Side-chain swaps in a nanobody against a DUF4279 domain-containing protein

A tryptophan on a helix marks the binding site on the target, a DUF4279 domain-containing protein from Pseudomonadota. A methionine and an arginine lie beside it, and several acidic residues precede it. The binder is a 119-residue nanobody (VHH). All structures here are computed rather than measured, as is every judgement that a swap strengthens, weakens or preserves binding.

Target sequence: MIDELRLSVLLRGEMFSPKEAENITGLRLQDKLELGEISPRGRYRGKPIPYGTAQLEVPAEIPYDDRLMWIVRALEVNLKQLYECGAEETRVYAGYFYKDQCNFGFSKEELSAIAKLNIDFDISCYDMSDEDEE

Starting binder: EVQLVESGGGVVQPGGSLRLSCAASGSIFSVFSMFWYRQAAGIERELIATISRRGRADYVDSVKGRFTISRDNSENTMYLQMNSLRAEDTGLYYCAAWIWVGWTLSKYWGQGTLVTVSS

This is the structural model for those sequences.
Amino acid sequence: MIDELRLSVLLRGEMFSPKEAENITGLRLQDKLELGEISPRGRYRGKPIPYGTAQLEVPAEIPYDDRLMWIVRALEVNLKQLYECGAEETRVYAGYFYKDQCNFGFSKEELSAIAKLNIDFDISCYDMSDEDEE
Amino acid sequence: EVQLVESGGGVVQPGGSLRLSCAASGSIFSVFSMFWYRQAAGIERELIATISRRGRADYVDSVKGRFTISRDNSENTMYLQMNSLRAEDTGLYYCAAWIWVGWTLSKYWGQGTLVTVSS
């Protein structure tokens, strides 16, 4: 059982335009910022961001064991175009929100499939046990 | 053109059973995650069951133990076996699926099939 495992793809680059990327690929991107827009978050909060950025989030309804392959299918034919739109930094981000034990994994088929995309894979685990205390 | 078509709805007495089917057709490369939703009158559509490509199923608590989702990937078809039906199970049942068509992965919806549970 997983408390909550979220998978997304970070897209970022100095010349990256999320709006152009959506138009060319047909993907729906989230948390989009164009170069120079005032950032609502992070290091540049309240300041013009010096790059374009967006995320491709796996829909929450997707079953846990389909989520990595959903990313593979969504990117498989679009990754070259995303790179050509300036997404020089592309990485899969896994956020796991747990209360007891941080415990999840991927099959060898899934790992082989994502490896063929040749993109980095980052994992962050968030302990939700303290949420009620704050 | 890609279509999802539900069938198997009908009228049944409390305690009875129904089996719903949802067939995907068209120029489909592959059918990904599949879902059953239901909608009672005046209420927002509710996700009730999911099934992964490999057959792993999840359910909302209100149907767990009574409903069984399954799929036949060779026929691009999903089923919902509904047992021990209750009046509150009455509603329109929709299938949905993420389907890879051409170079686009998109979510598709069926038209719905009506299930009525009454004495």

Numbering is sequential along each chain and follows no antibody scheme. In the starting model, the binder's CDR1 and CDR3 loops cover the target's Trp70 and Arg73, while CDR2 meets its Asp65 and Asp66. Each mutant is made from the working design, the best design up to that point.

(1) The binder is altered by leucine in place of Phe32, a CDR1 residue resting on the target's Met69, Trp70 and Arg73. Its predicted grip is thereby loosened. No reliable pose emerges, but the smaller side chain may cover too little of the helix in this version of the binder.

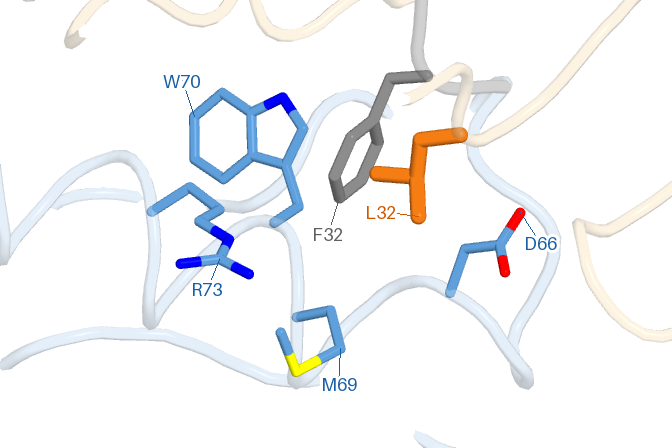
Leucine in place of Phe32 near target Asp66, Met69, Trp70 and Arg73, with the old side chain gray, the new one orange and target residues blue. These views use one predicted model apiece and draw its polar contacts as dashes; some don't hold up in repeat predictions, and the text doesn't count them.

(2) If tyrosine is introduced in place of Phe32, against the same three target residues, binding is predicted to weaken sharply. The complex cannot be modelled with confidence. The added hydroxyl may be hard to accommodate against a largely nonpolar patch.

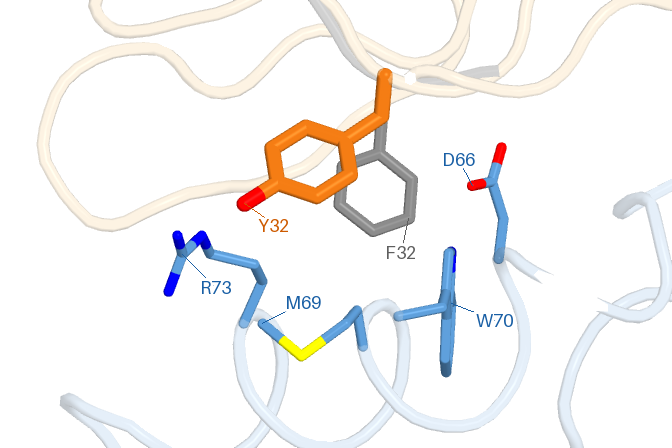
Tyrosine in place of Phe32, with target Asp66, Met69, Trp70 and Arg73.

(3) Histidine in place of Phe32 offers a different ring to the target's Met69, Trp70 and Arg73. Compared with the working design, it produces far looser predicted binding. The pose is again uncertain, though histidine and tyrosine together suggest that polar groups suit this position poorly.

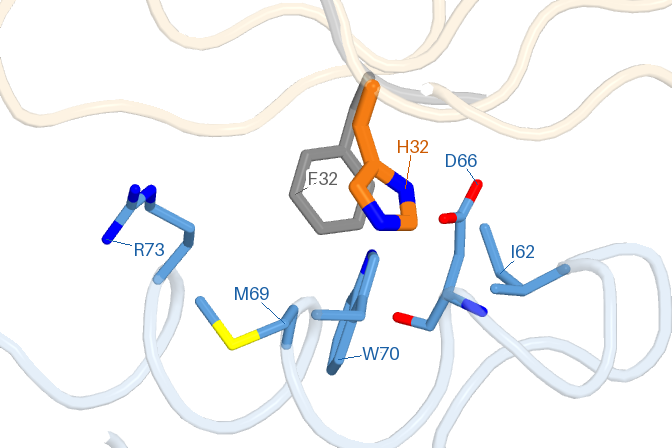
Histidine in place of Phe32, with target Ile62, Asp66, Met69, Trp70 and Arg73.

(4) The binder is altered by glycine in place of Ser52, which in CDR2 touches the target's Pro63 and hydrogen-bonds to its Asp65. The computed grip is thereby greatly loosened. No dependable pose is available, but glycine lacks the bonding hydroxyl and may also make the loop too flexible.

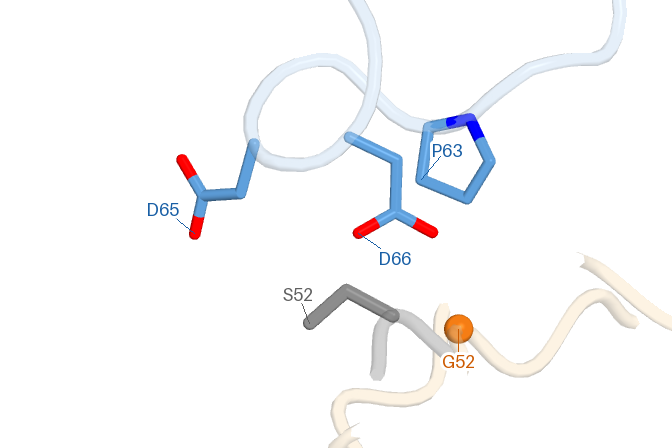
Glycine in place of Ser52, with target Pro63, Asp65 and Asp66.

(5) If aspartate is introduced in place of Ser30, a CDR1 residue with no lasting target contact, binding is predicted to improve. Asp30 forms a salt bridge with the target's Arg73, the likely source of the gain. Elsewhere, binder Arg54 gains a salt bridge to target Glu110, while binder Arg53 loses its bridge to Asp66 and its contact with Met69. The swap is carried forward.

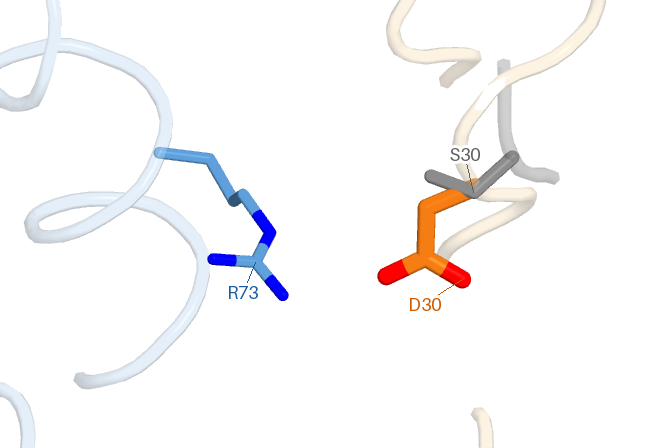
Aspartate in place of Ser30, with target Arg73.

(6) Phenylalanine in place of Leu105 changes a CDR3 residue that lies against the target's Trp70. Compared with the working design, it produces tighter predicted binding and is kept. The ring reaches target Ile62 as well as Trp70, probably covering this hydrophobic surface more fully. Binder Phe29 also settles onto the helix, while binder Ser33 and Phe35 lose their contacts.

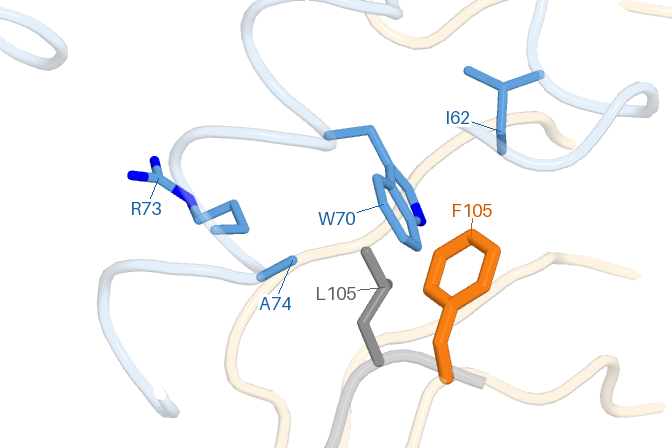
Phenylalanine in place of Leu105, with target Ile62, Trp70, Arg73 and Ala74.

(7) The binder is altered by leucine in place of Trp100, a CDR3 residue now covering the target's Trp70, Arg73 and Ala74. Its modelled grip is thereby tightened, and the swap joins the working design. Leu100 only grazes target Arg73 and Val77, but the binder shifts, restoring the contacts of its Ser33 and Phe35 and releasing its Phe29. The bulky indole may have prevented a better overall seating.

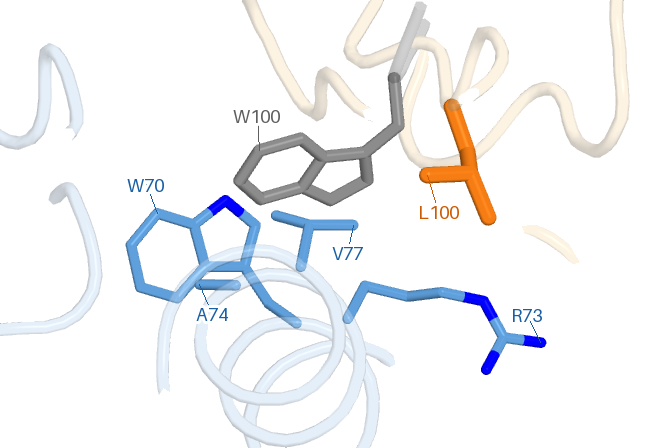
Leucine in place of Trp100, with target Trp70, Arg73, Ala74 and Val77.

(8) If asparagine is introduced in place of Phe35, a CDR1 residue leaning on the target's Glu61, binding is expected to weaken. Asn35 makes no persistent contact, and the pose moves. Binder Phe29 and Arg53 gain contacts, but binder Phe32 leaves Arg73, Trp98 leaves Ile62, and Ser33 loses its hydrogen bond to Asp66. The ring at position 35 probably helps orient the binder.

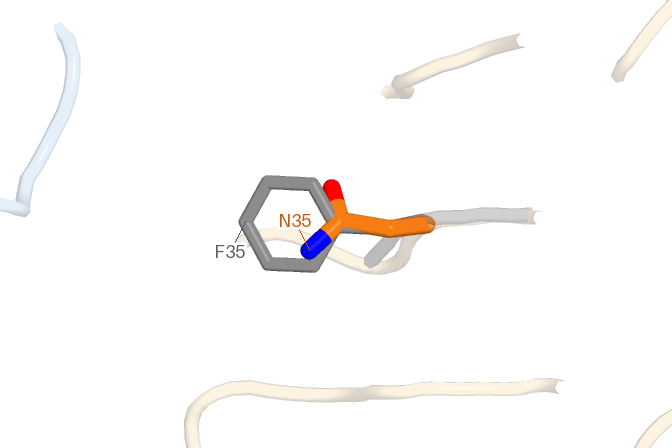
Asparagine in place of Phe35, with no target residue near enough to draw.

(9) Leucine in place of Phe32 is now made in a binder carrying Asp30, Leu100 and Phe105, where the old ring touches the target's Asp66, Met69, Trp70 and Arg73. Compared with the working design, it produces tighter predicted binding and is retained. Leu32 keeps all these partners except Arg73, against which binder Asp30 and Leu100 now pack. Those neighbours may take over part of the ring's role, which would explain why the same swap fares worse in mutant 1.

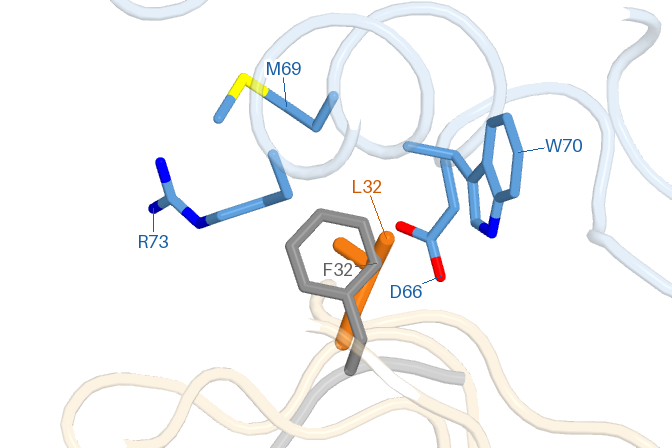
Leucine in place of Phe32, with target Asp66, Met69, Trp70 and Arg73.

(10) The binder is altered by alanine in place of Phe105, which now sits against the target's Trp70, Arg73 and Ala74. Its predicted grip is thereby loosened severely, and no trustworthy pose results. A methyl group presumably leaves most of this helical surface uncovered.

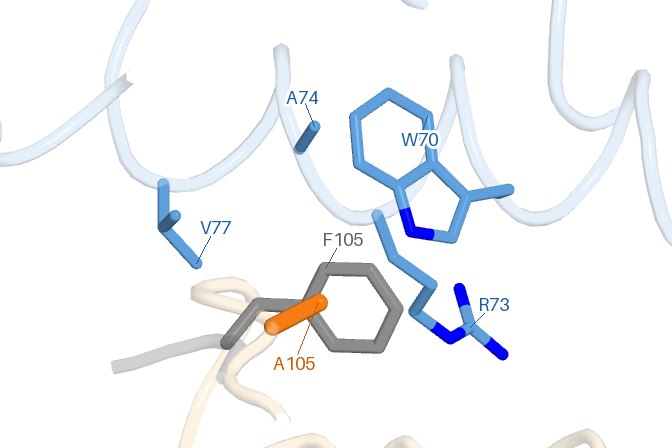
Alanine in place of Phe105, with target Trp70, Arg73, Ala74 and Val77.

(11) If asparagine is introduced in place of Ile51, a CDR2 residue that only brushes the target's Pro63 and Asp66, predicted binding stays about the same. Asn51 has just a marginal contact with Asp66, so the position seems to contribute little directly. The working design keeps isoleucine.

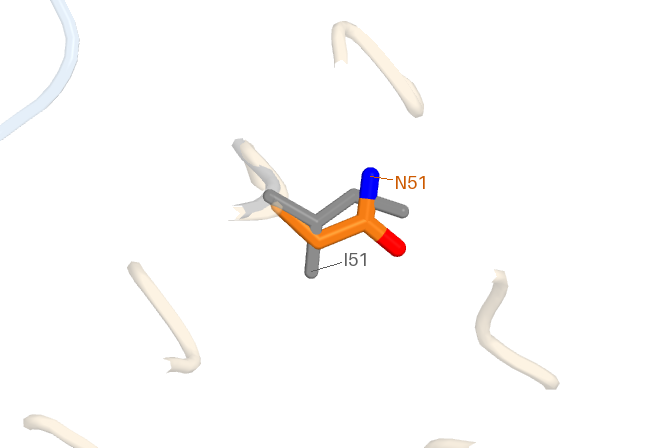
Asparagine in place of Ile51, with no target residue near enough to draw.

(12) Tyrosine in place of Arg54 replaces a CDR2 residue that hydrogen-bonds to the target's Ser107 and forms a salt bridge with its Glu110. Compared with the working design, it produces roughly equivalent predicted binding and is not adopted. Tyr54 rests on target Asp65 instead. The new packing may offset the lost polar links, or those links may be worth little.

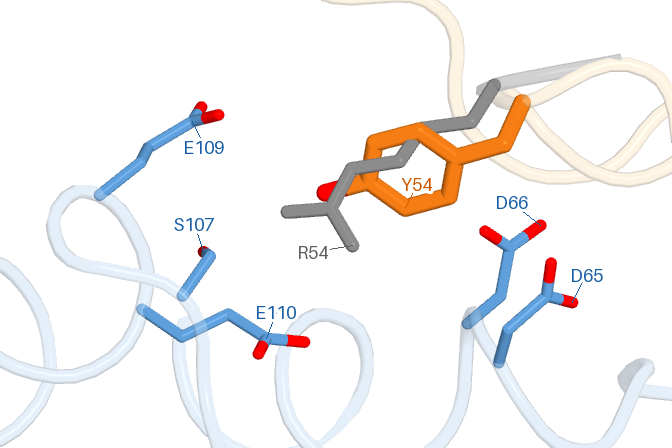
Tyrosine in place of Arg54, with target Asp65, Asp66, Ser107, Glu109 and Glu110.

(13) The binder is altered by tyrosine in place of Phe105, the ring facing the target's Trp70, Arg73 and Ala74. Its computed grip is thereby greatly loosened. Tyr105 keeps Trp70 and Arg73 but loses Ala74. Despite new contacts from binder Ser33, Tyr37 and Arg56, binder Asp30 loses its salt bridge to Arg73, and Leu32 leaves Met69. The hydroxyl probably fits this nonpolar spot badly and disturbs its neighbours.

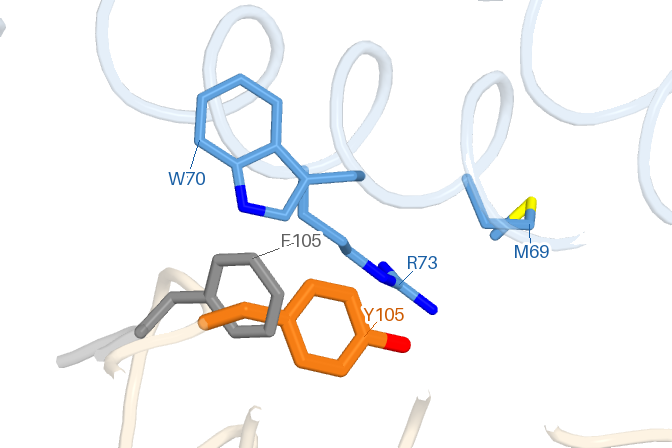
Tyrosine in place of Phe105, with target Met69, Trp70 and Arg73.

(14) If asparagine is introduced in place of Arg56, a CDR2 residue lying along the target's Asp65, binding is predicted to stay about the same. Asn56 keeps that contact and adds a hydrogen bond to Asp65, while binder Trp98 loses its bond to target Glu61. The changes may cancel, and Arg56 stays.

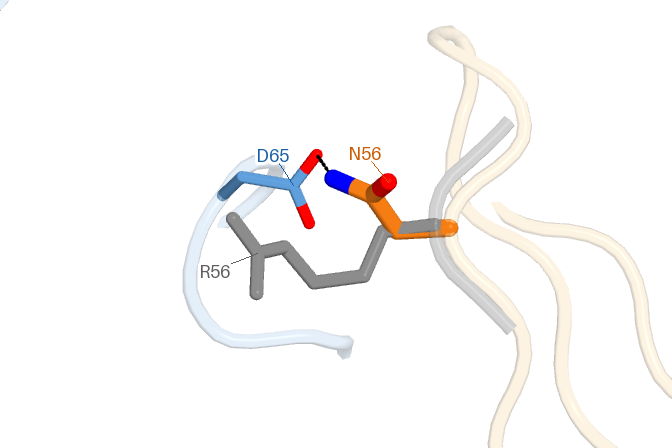
Asparagine in place of Arg56, with target Asp65.

(15) Histidine in place of Ser52 puts a ring where serine meets the target's Pro63 and Asp65. Compared with the working design, it produces much looser predicted binding. The binder cannot be placed reliably, and the ring may be too large for the space that serine occupies.

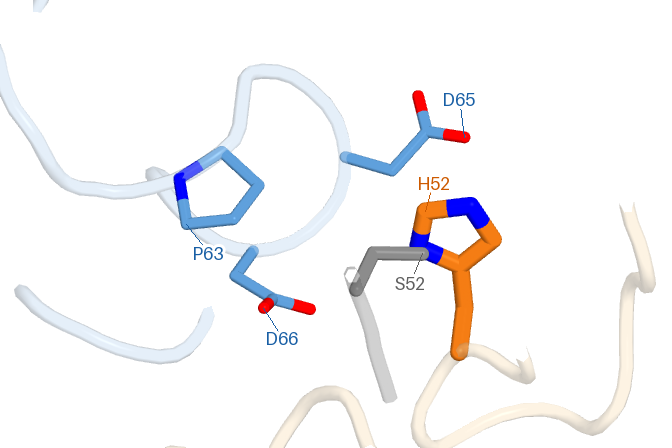
Histidine in place of Ser52, with target Pro63, Asp65 and Asp66.

(16) The binder is altered by asparagine in place of Phe105, opposite the target's Trp70, Arg73 and Ala74. Its predicted grip is thereby loosened. Asn105 touches only Arg73, so lost hydrophobic packing is the likely cost. The contacts do not explain why the penalty is milder than with alanine.

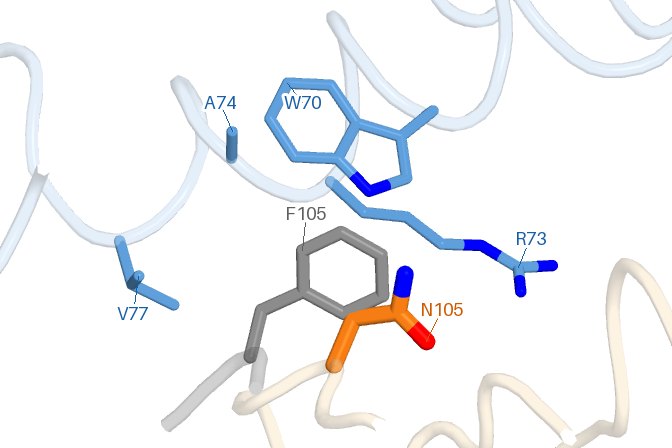
Asparagine in place of Phe105, with target Trp70, Arg73, Ala74 and Val77.

(17) If tyrosine is introduced in place of Ser52, the partner of the target's Pro63 and Asp65, binding is expected to weaken sharply. The pose remains unresolved. A hydroxyl at the end of a large ring probably cannot reproduce serine's close approach to Asp65.

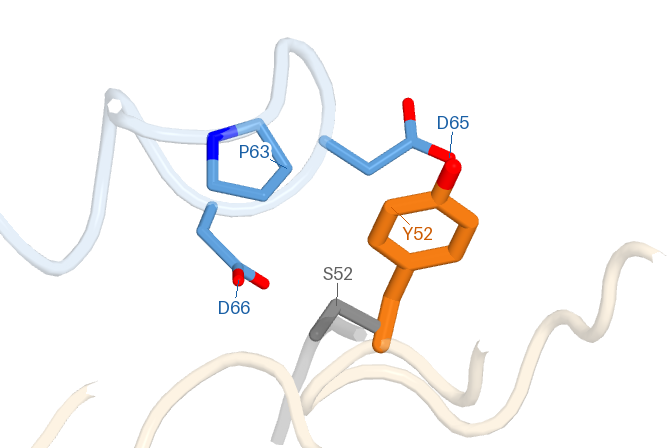
Tyrosine in place of Ser52, with target Pro63, Asp65 and Asp66.

The best design overall is mutant 9, which carries Asp30, Leu32, Leu100 and Phe105 and is predicted to bind far better than the starting binder.

Final binder: EVQLVESGGGVVQPGGSLRLSCAASGSIFDVLSMFWYRQAAGIERELIATISRRGRADYVDSVKGRFTISRDNSENTMYLQMNSLRAEDTGLYYCAAWILVGWTFSKYWGQGTLVTVSS

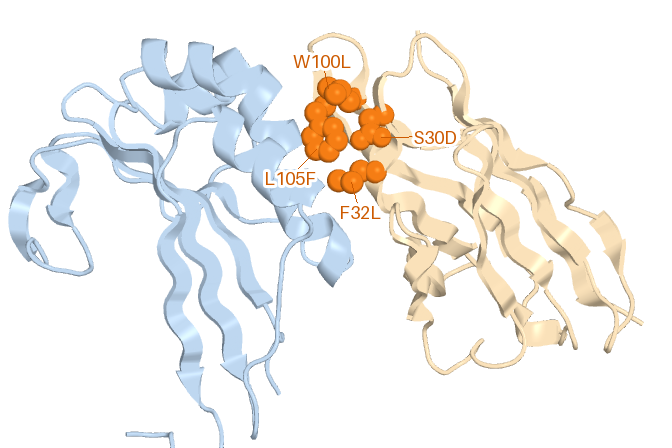
The whole final complex, with the target pale blue, the binder pale orange and the side chains that differ from the start as orange spheres.

Against this target, the predictions favor nonpolar cover around Trp70, bordered by matched polar contacts. On the binder, that means phenylalanine at 105, aspartate at 30 to pair with target Arg73, and leucine rather than tryptophan at 100. Position 32 does best with a nonpolar side chain, and leucine overtakes phenylalanine only in the design carrying those other swaps. Small, hydrogen-bonding Ser52 and aromatic Phe35 are best retained. Binder Ser33, Trp98 and Lys107 also engage the target's stretch from Pro59 to Asp66 in the model, though no swap tests them, while binder positions 51, 54 and 56 tolerate the changes tried. The predictions disfavor polar rings at 32, asparagine at 35, glycine or bulky rings at 52, and small or polar side chains at 105, including tyrosine.